Mutating a minibinder against an SseB N-terminal domain protein

The target is an SseB protein N-terminal domain-containing protein from Actinomycetes.

Target sequence: MTETPETQPEQTTATDVPTGSAATLEQVLIEGKDGKAQAGEIIRTFLTSSVFFLSPEEVNDETGSVNPLTLQDNEGNPLIALFSTTENIPDDYKEHAPHAVEAPGVAIVQSITGAGVMIDAGQEHGFQISAEGVERIRTDFISPAEDAEAQS

Starting minibinder: SKEEIKAAKWILKKINEIAEKDAKPGKPAGGVNLSFKFMKYIIRRKSEDLTKKEKFLVKLLKLAEKL

Computed backbone of the complex, before any changes:
Amino acid sequence: MTETPETQPEQTTATDVPTGSAATLEQVLIEGKDGKAQAGEIIRTFLTSSVFFLSPEEVNDETGSVNPLTLQDNEGNPLIALFSTTENIPDDYKEHAPHAVEAPGVAIVQSITGAGVMIDAGQEHGFQISAEGVERIRTDFISPAEDAEAQS
Amino acid sequence: SKEEIKAAKWILKKINEIAEKDAKPGKPAGGVNLSFKFMKYIIRRKSEDLTKKEKFLVKLLKLAEKL
């Protein structure tokens, strides 16, 4: 009864959810909605996960840039739409931007200035980080490490 | 290592502070738009394309999950 479920975790990471019993970003978001996970756990998991943004154009070797689907908060501030899986993307969003593009959460945060993010918009477990929060993640964790490397 | 564990705890503390101030349940408002632009080199980044600093941050965040 101790047979392992053929876990070769590195083989399918690009297109599959994490295998085994590891918590996914979607699972942590759901737990956060239910009061079973703290918001900091969601942010940490987001930064270590792959996420999807939506593009109106197919992304290939010839694509120079893309305009990702962008949402707004209650005050009209821009939030880049991100998704933990492709299965839960609202059809209305896909009508505007049908191409899901995978990227690491930490790379997304490094790439954004002047906008926040909203993860899993359209789901009850939707979670947003303000532009100020994204900026602090970039400046407190990623950019200071780059500055220290440059100083040496 | 003990230094990595200390760094992981520090990062976790900072993330929790950010979560308290700057995160909330996601409730989209208004319409959608396509005004923001991602450049190609950003769009195509995979985990193997992360900088050394980003990889180290991910390592510490994963270590913090085990604490």

All structures and binding effects described here come from computation, not experiment.

Trial 1 makes K14E, A29L and R44N in the starting binder, our initial working design. K14 rests on target F141, A29 forms a backbone hydrogen bond with target Q72, and binder R44 grazes target D61. The set is predicted to be strongly deleterious and is dropped. E14 gains a salt bridge to target R136 but sits near the like-charged D140, L29 loses the backbone bond, and N44 has no steady partner. Charge repulsion and the lost bond may both contribute.

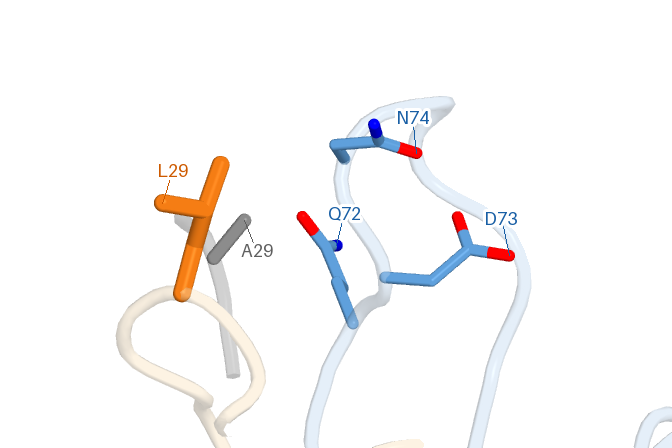
A29L beside target Q72, D73 and N74, with the old side chain gray, the new one orange and target residues blue. These views use one predicted model apiece and draw its polar contacts as dashes; the description keeps to bonds found in a majority of the models.

Trial 2 combines I18T, E54I and L57S. I18 lies against target G133, R136, I137 and F141, E54 against target V106, and L57 against target F141 and I142. These mutations are expected to reduce affinity sharply and are discarded. The binder can no longer be placed reliably, so its new contacts are unknown. Putting small polar residues at two hydrophobic contacts around target F141 is a plausible cause.

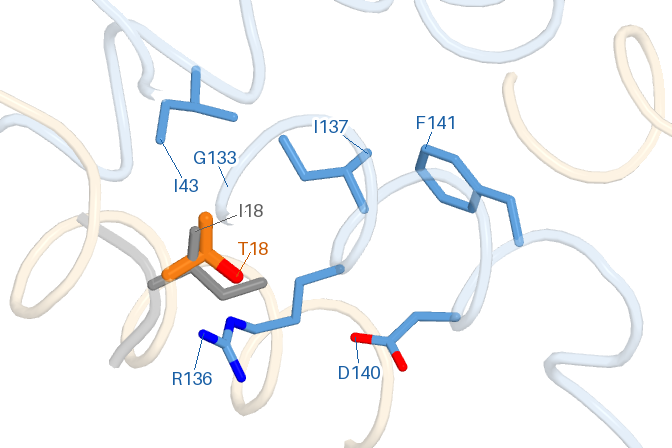
I18T with target G133, R136, I137 and F141.

Trial 3 introduces K40E, K53H and E54R. K40 pairs its backbone with target G64, K53 skims target I142 and A145, and E54 touches target V106. The variant underperforms in silico and is set aside. H53 hydrogen-bonds to target Q110 and I142, and R54 reaches target A107 as well as V106. However, E40 disengages and binder L50 leaves target P104 and V106, losses that may outweigh the gains.

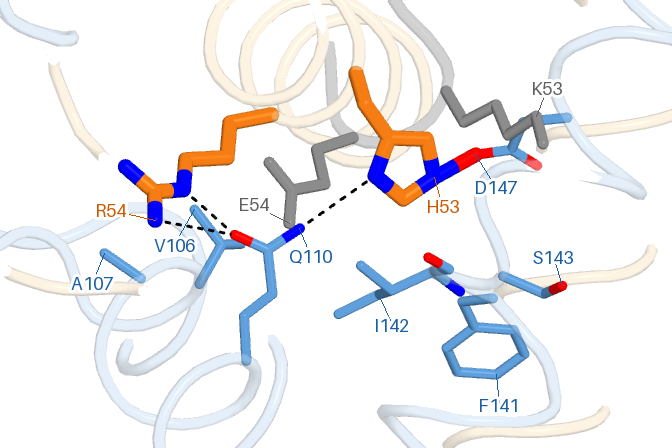
K53H and E54R near target V106, A107, Q110 and I142.

Trial 4 tests L34Y, K37T and Y41F. L34 contacts target P56, N67 and L69, K37 touches target S65, and Y41 has no stable partner. Together they are predicted to strengthen binding, and the variant becomes the working design.

This stretch of the binder shifts along the target. F41 settles among target P68, I80, I112 and T113 and pairs its backbone with V66, taking over much of the role of binder F38. Binder T37 and S35 form backbone hydrogen bonds with target T70 and Q72, respectively, while binder F36 meets target L71 and Y93. Y34 makes only glancing contacts. Removing the hydroxyl at 41 probably eases burial of the ring, and threonine suits a strand, though no single mutation can take the credit.

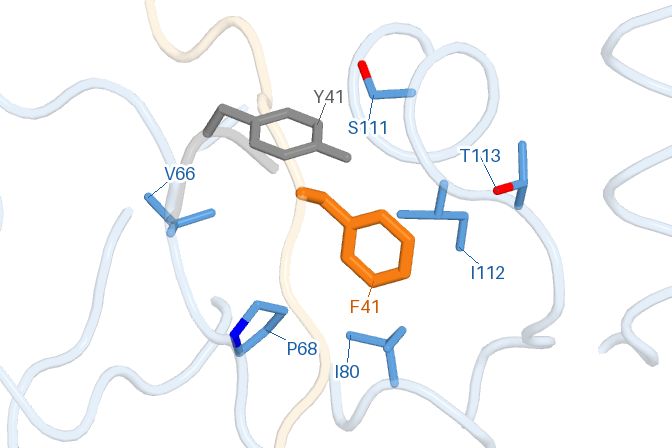
Y41F among target V66, P68, I80 and I112, with the old binder laid onto the new pose.

Trial 5 makes K53Y and L61R. K53 now touches target I142, and L61 nestles against target R44, L47 and T48. A large loss of affinity is expected, so neither is kept. Y53 only brushes target Q110, and R61 trades the leucine's packing for a contact with target T45 and hydrogen bonds to target A23 and T48. A partly greasy site beside a target arginine probably suits leucine better than another positive charge.

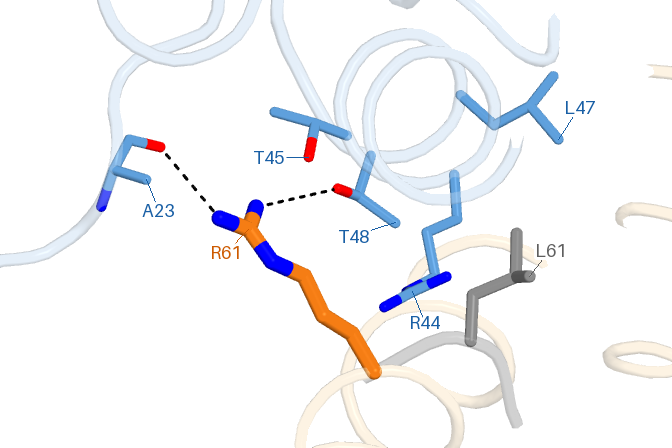
L61R with target A23, R44, T45, L47 and T48.

Trial 6 brings together P25Y, K40G and F41N. P25 lightly touches target G126 to Q128, K40 leans on target S65, and F41 occupies the pocket at target P68, I80 and I112. The combination is predicted to weaken binding and is rejected. Y25 gains broad contacts, including target L29, K33 and F127, and the G40 backbone bonds to target N67 and T70. But N41 scarcely engages the pocket, and binder I42 takes over the pairing with target V66. Losing the buried ring likely costs more than the new contacts repay.

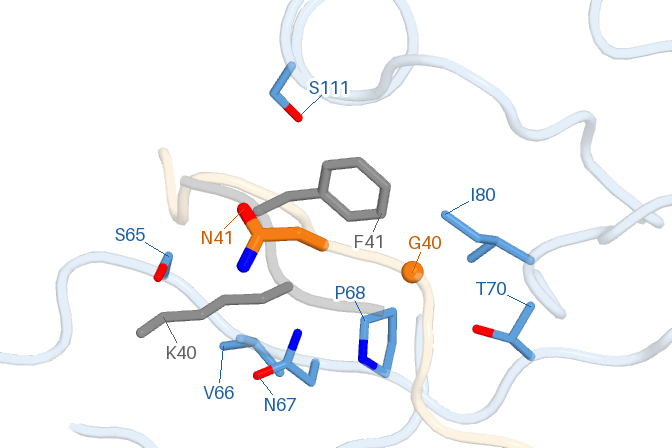
F41N and K40G near target V66, N67, P68, T70 and I80.

Trial 7 tries F36L, R45L and F56M. F36 sits against target L69, L71, Y93 and H96. R45 lies along target V59, V101 and A103 and bonds to the backbone of N60 and T63, while F56 touches target A145 and A148. The set is predicted to be neutral, and the working design stands. L36 keeps all its partners but target L71, L45 gives up the hydrogen bonds and meets target F53 and V101, and M56 retains its neighbors. Each site seems to accept another hydrophobic side chain, unless gains and losses cancel.

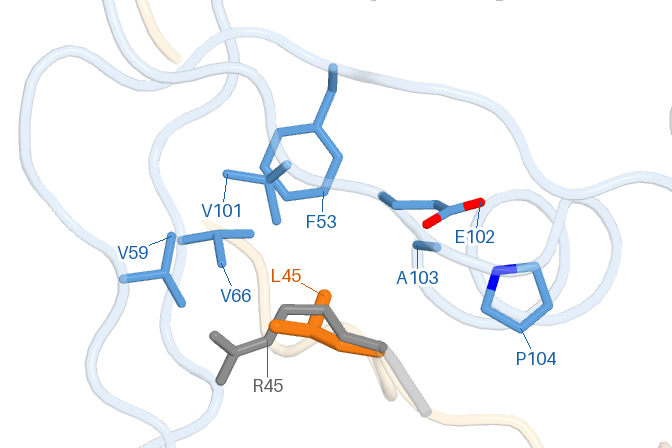
R45L with target F53, V59, V101 and A103.

Trial 8 pairs I11L with K24Y. I11 touches target F141, and K24 lies against target Q128, hydrogen-bonded backbone to backbone. Affinity is expected to stay about the same, and the pair is not adopted. Both new residues preserve these contacts, as might be expected of a conservative swap and of a bond that needs no side chain.

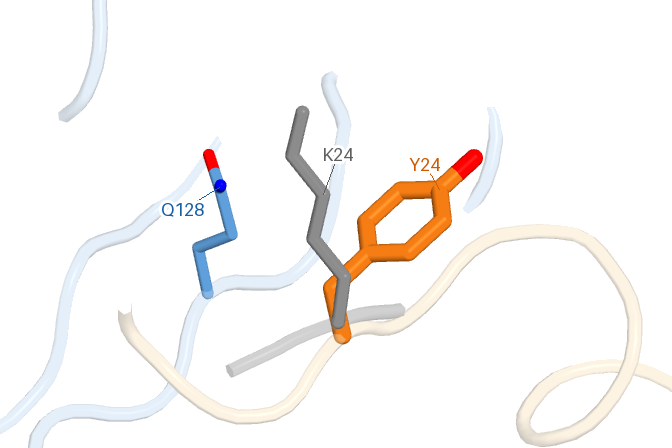
K24Y beside target Q128.

Trial 9 makes G26K, I43F and L50W. G26 pairs with the backbone of target G126, binder I43 fits among target F53, V66, I108 and S111, and L50 covers target P104, V106 and A107. This variant underperforms badly in silico and is dropped. K26 keeps its backbone bond, but F43 loses target F53, I108 and S111 while moving toward A103 and A107, and W50 retains only target A107. The rings may be too bulky for sites that fit branched aliphatic residues.

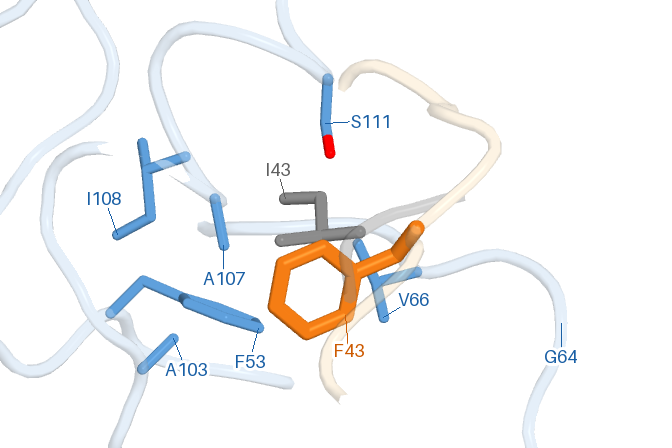
I43F with target F53, V66, A103, A107 and I108.

Trial 10 combines K24E, at the contact with target Q128, and E54A, where the glutamate touches target V106 and Q110. The pair is predicted to be deleterious and is not kept. E24 adds a hydrogen bond to target Q128, while A54 exchanges its former partners for target I142. Binder I18 also slips off target F141. Poorer helix packing could be responsible, as could added negative charge against an acidic target.

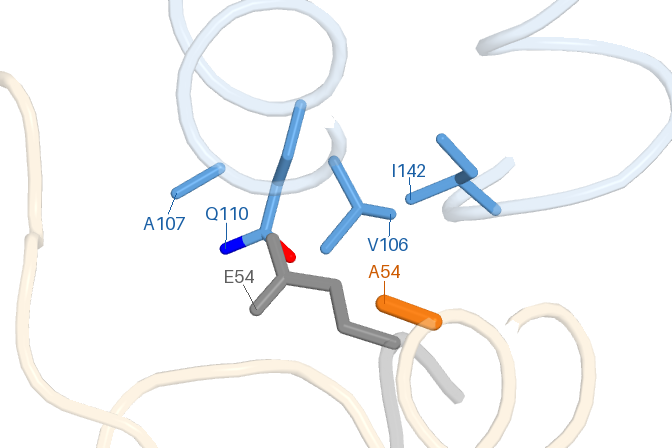
E54A near target V106, Q110 and I142.

Trial 11 introduces I15V, F41Y and L57H. I15 contacts target G40, I43, R44 and F141, F41 fills its pocket, and L57 bridges target V106 and F141. Binding is predicted to weaken greatly, so the working design is unchanged. V15 keeps its partners and H57 loses target V106. Y41 leaves the pocket, and binder S35 and T37 lose their hold on target Q72 and T70. The pocket may have no place for a hydroxyl.

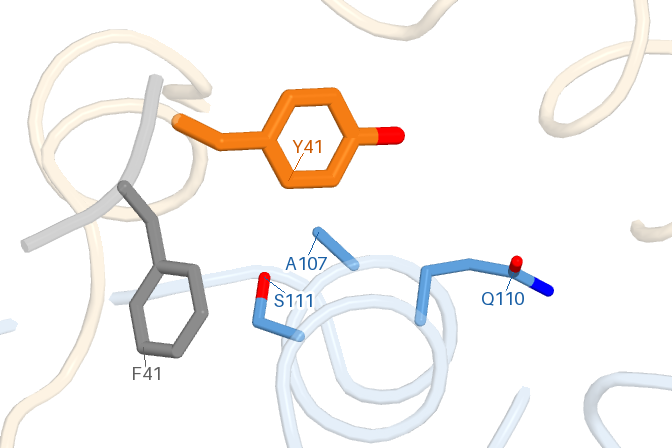
F41Y near target A107, Q110 and S111, with the old binder laid onto the new pose.

Trial 12 tests L12K and I15T. L12 only grazes target R44, while I15 lies against target G40, I43, R44 and F141. The pair is expected to enhance affinity and joins the working design. The K12 backbone, T15 and the unchanged binder N16 all hydrogen-bond to target R44, and T15 still touches target I43 and F141. Threonine seems suited to this border between nonpolar and charged surface because it offers both a methyl and a hydroxyl, although its effect is not separated from that of L12K.

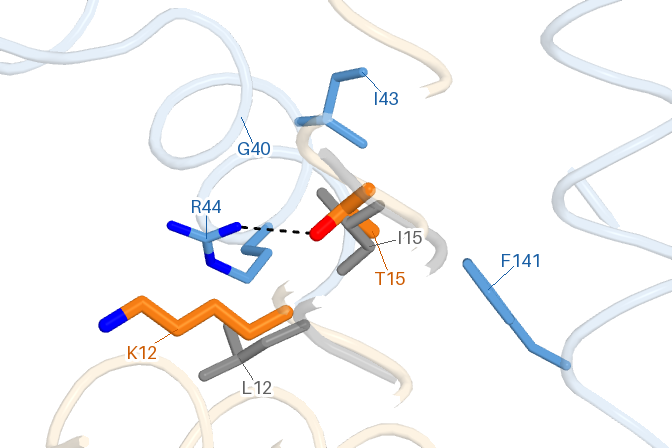
I15T and L12K with target G40, I43, R44 and F141.

Trial 13 makes F36A, T37K and F41Y. F36 contacts target L69, L71, Y93 and H96, T37 pairs with target T70, and F41 sits by target P68, I80 and I112. The result is predicted to be highly deleterious and is discarded. A36 and K37 have no lasting contacts, and Y41 moves out to target S65 and N67. Dislodging both aromatic anchors probably undoes the strand's alignment.

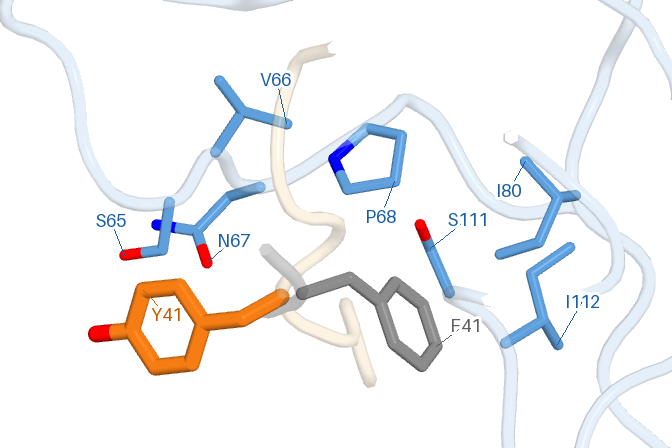
F41Y with target S65, N67, P68, I80 and I112.

Trial 14 combines K24Y, opposite target Q128, with I42N. Binder I42 touches target G64 and S65, and its backbone bonds to target S111. The variant underperforms in silico and is set aside. Y24 keeps the lysine's contacts, and N42 replaces packing with hydrogen bonds to target S65. Such bonds may offer little gain over bonds to water, but the contacts do not settle which mutation is responsible.

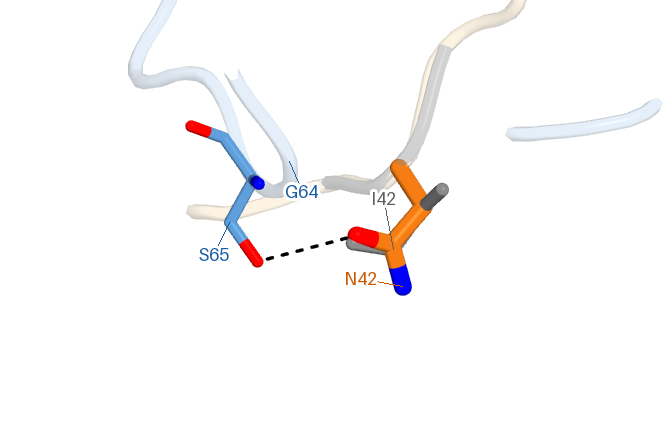
I42N beside target G64 and S65.

Trial 15 pairs K24Y with F56M. K24 adjoins target Q128, and F56 now has no steady partner. Affinity is expected to fall steeply, and both are rejected. Y24 holds the same contacts and M56 makes none, though binder A23 and R45 lose some of theirs. The contacts do not explain so large a drop. Each mutation appeared in a neutral set on the previous working design, so tolerance may depend on context.

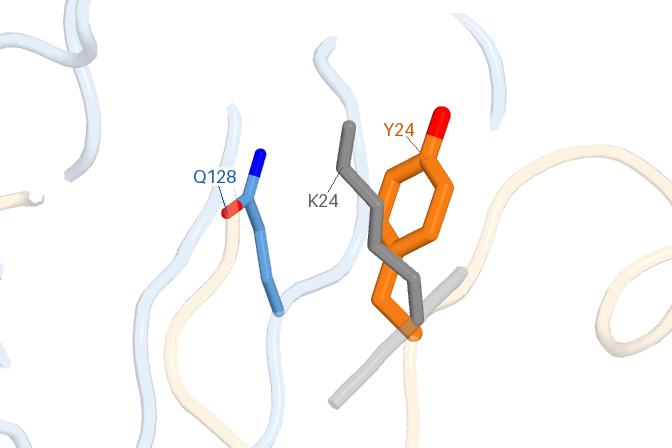
K24Y next to target Q128.

Trial 16 makes F41Y, K52V and L60A. Of the old residues, only F41 steadily engages the target, at V66, P68, I80 and I112. The set is predicted to weaken binding severely and is dropped. Y41 again leaves the pocket, and binder T37 loses its backbone bond to target T70. Since V52 and A60 remain out of contact, the hydroxyl is the leading suspect, though those mutations could also destabilize their own helix.

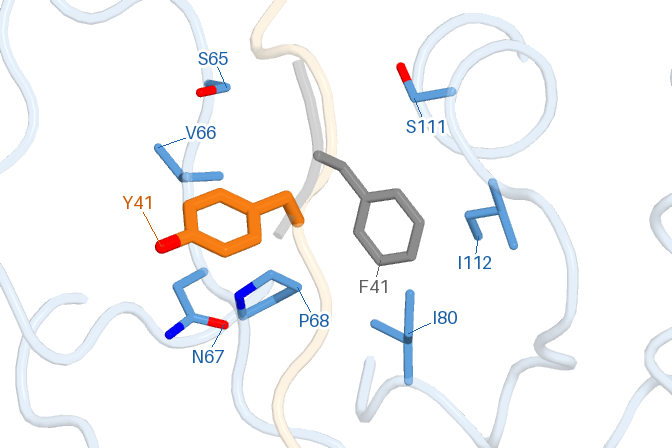
F41Y near target V66, P68, I80 and I112.

Trial 17 tries F56M and L57I. F56 has no stable target contact, and L57 rests on target F141. The pair is expected to reduce affinity and is not kept. M56 stays free, and I57 keeps target F141 and adds V106, while binder E65 loses its salt bridge to target R44. Isoleucine is less favorable in a helix than leucine and might shift this one, but the cause is uncertain.

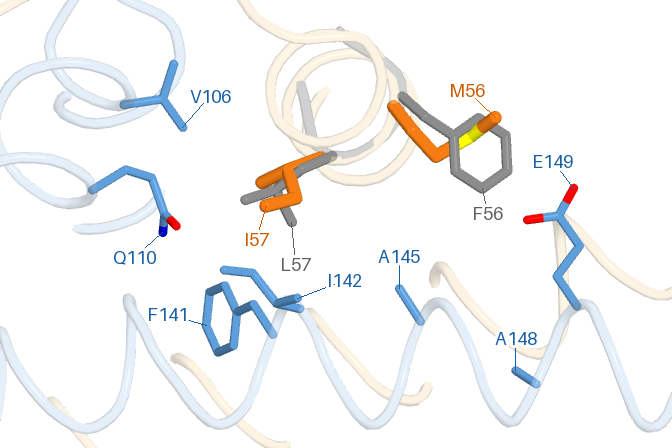
L57I and F56M near target V106, F141 and I142.

The best design is the one from trial 12. It carries L12K, I15T, L34Y, K37T and Y41F, has a confidently modelled interface, and is predicted to bind far better than the start.

Final sequence: SKEEIKAAKWIKKKTNEIAEKDAKPGKPAGGVNYSFTFMKFIIRRKSEDLTKKEKFLVKLLKLAEKL

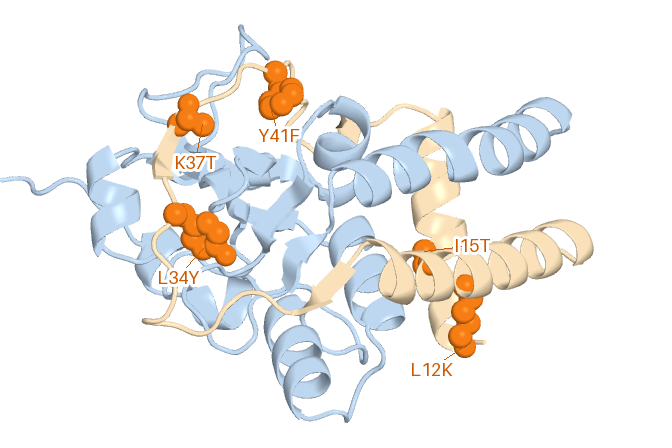
The final complex, with the target pale blue, the binder pale orange and side chains that differ from the start as orange spheres.

The predictions favor a binder that combines backbone pairing with well-fitted hydrophobic side chains. Binder S35, T37 and F41 pair with target Q72, T70 and V66, and binder D22, K24 and G26 with target S130, Q128 and G126. The clearest preference is phenylalanine at 41, in the pocket of target P68, I80 and I112. Position 36 appears to need a sizable hydrophobic residue, phenylalanine or leucine, against target L69 and Y93. Branched aliphatic residues suit 43 and 50, as well as 18 and 57 around target F141 and 61 beside target L47. Near target R44, the favored pair is the polar K12 and T15.

The predictions argue against tyrosine or asparagine at 41, alanine at 36, large rings at 43 and 50, and polar or charged residues at 18, 57 and 61. These mutations were all tried in groups, so the advice rests on patterns. One such pattern is that added hydrogen bonds seldom appear to compensate for displaced hydrophobic packing.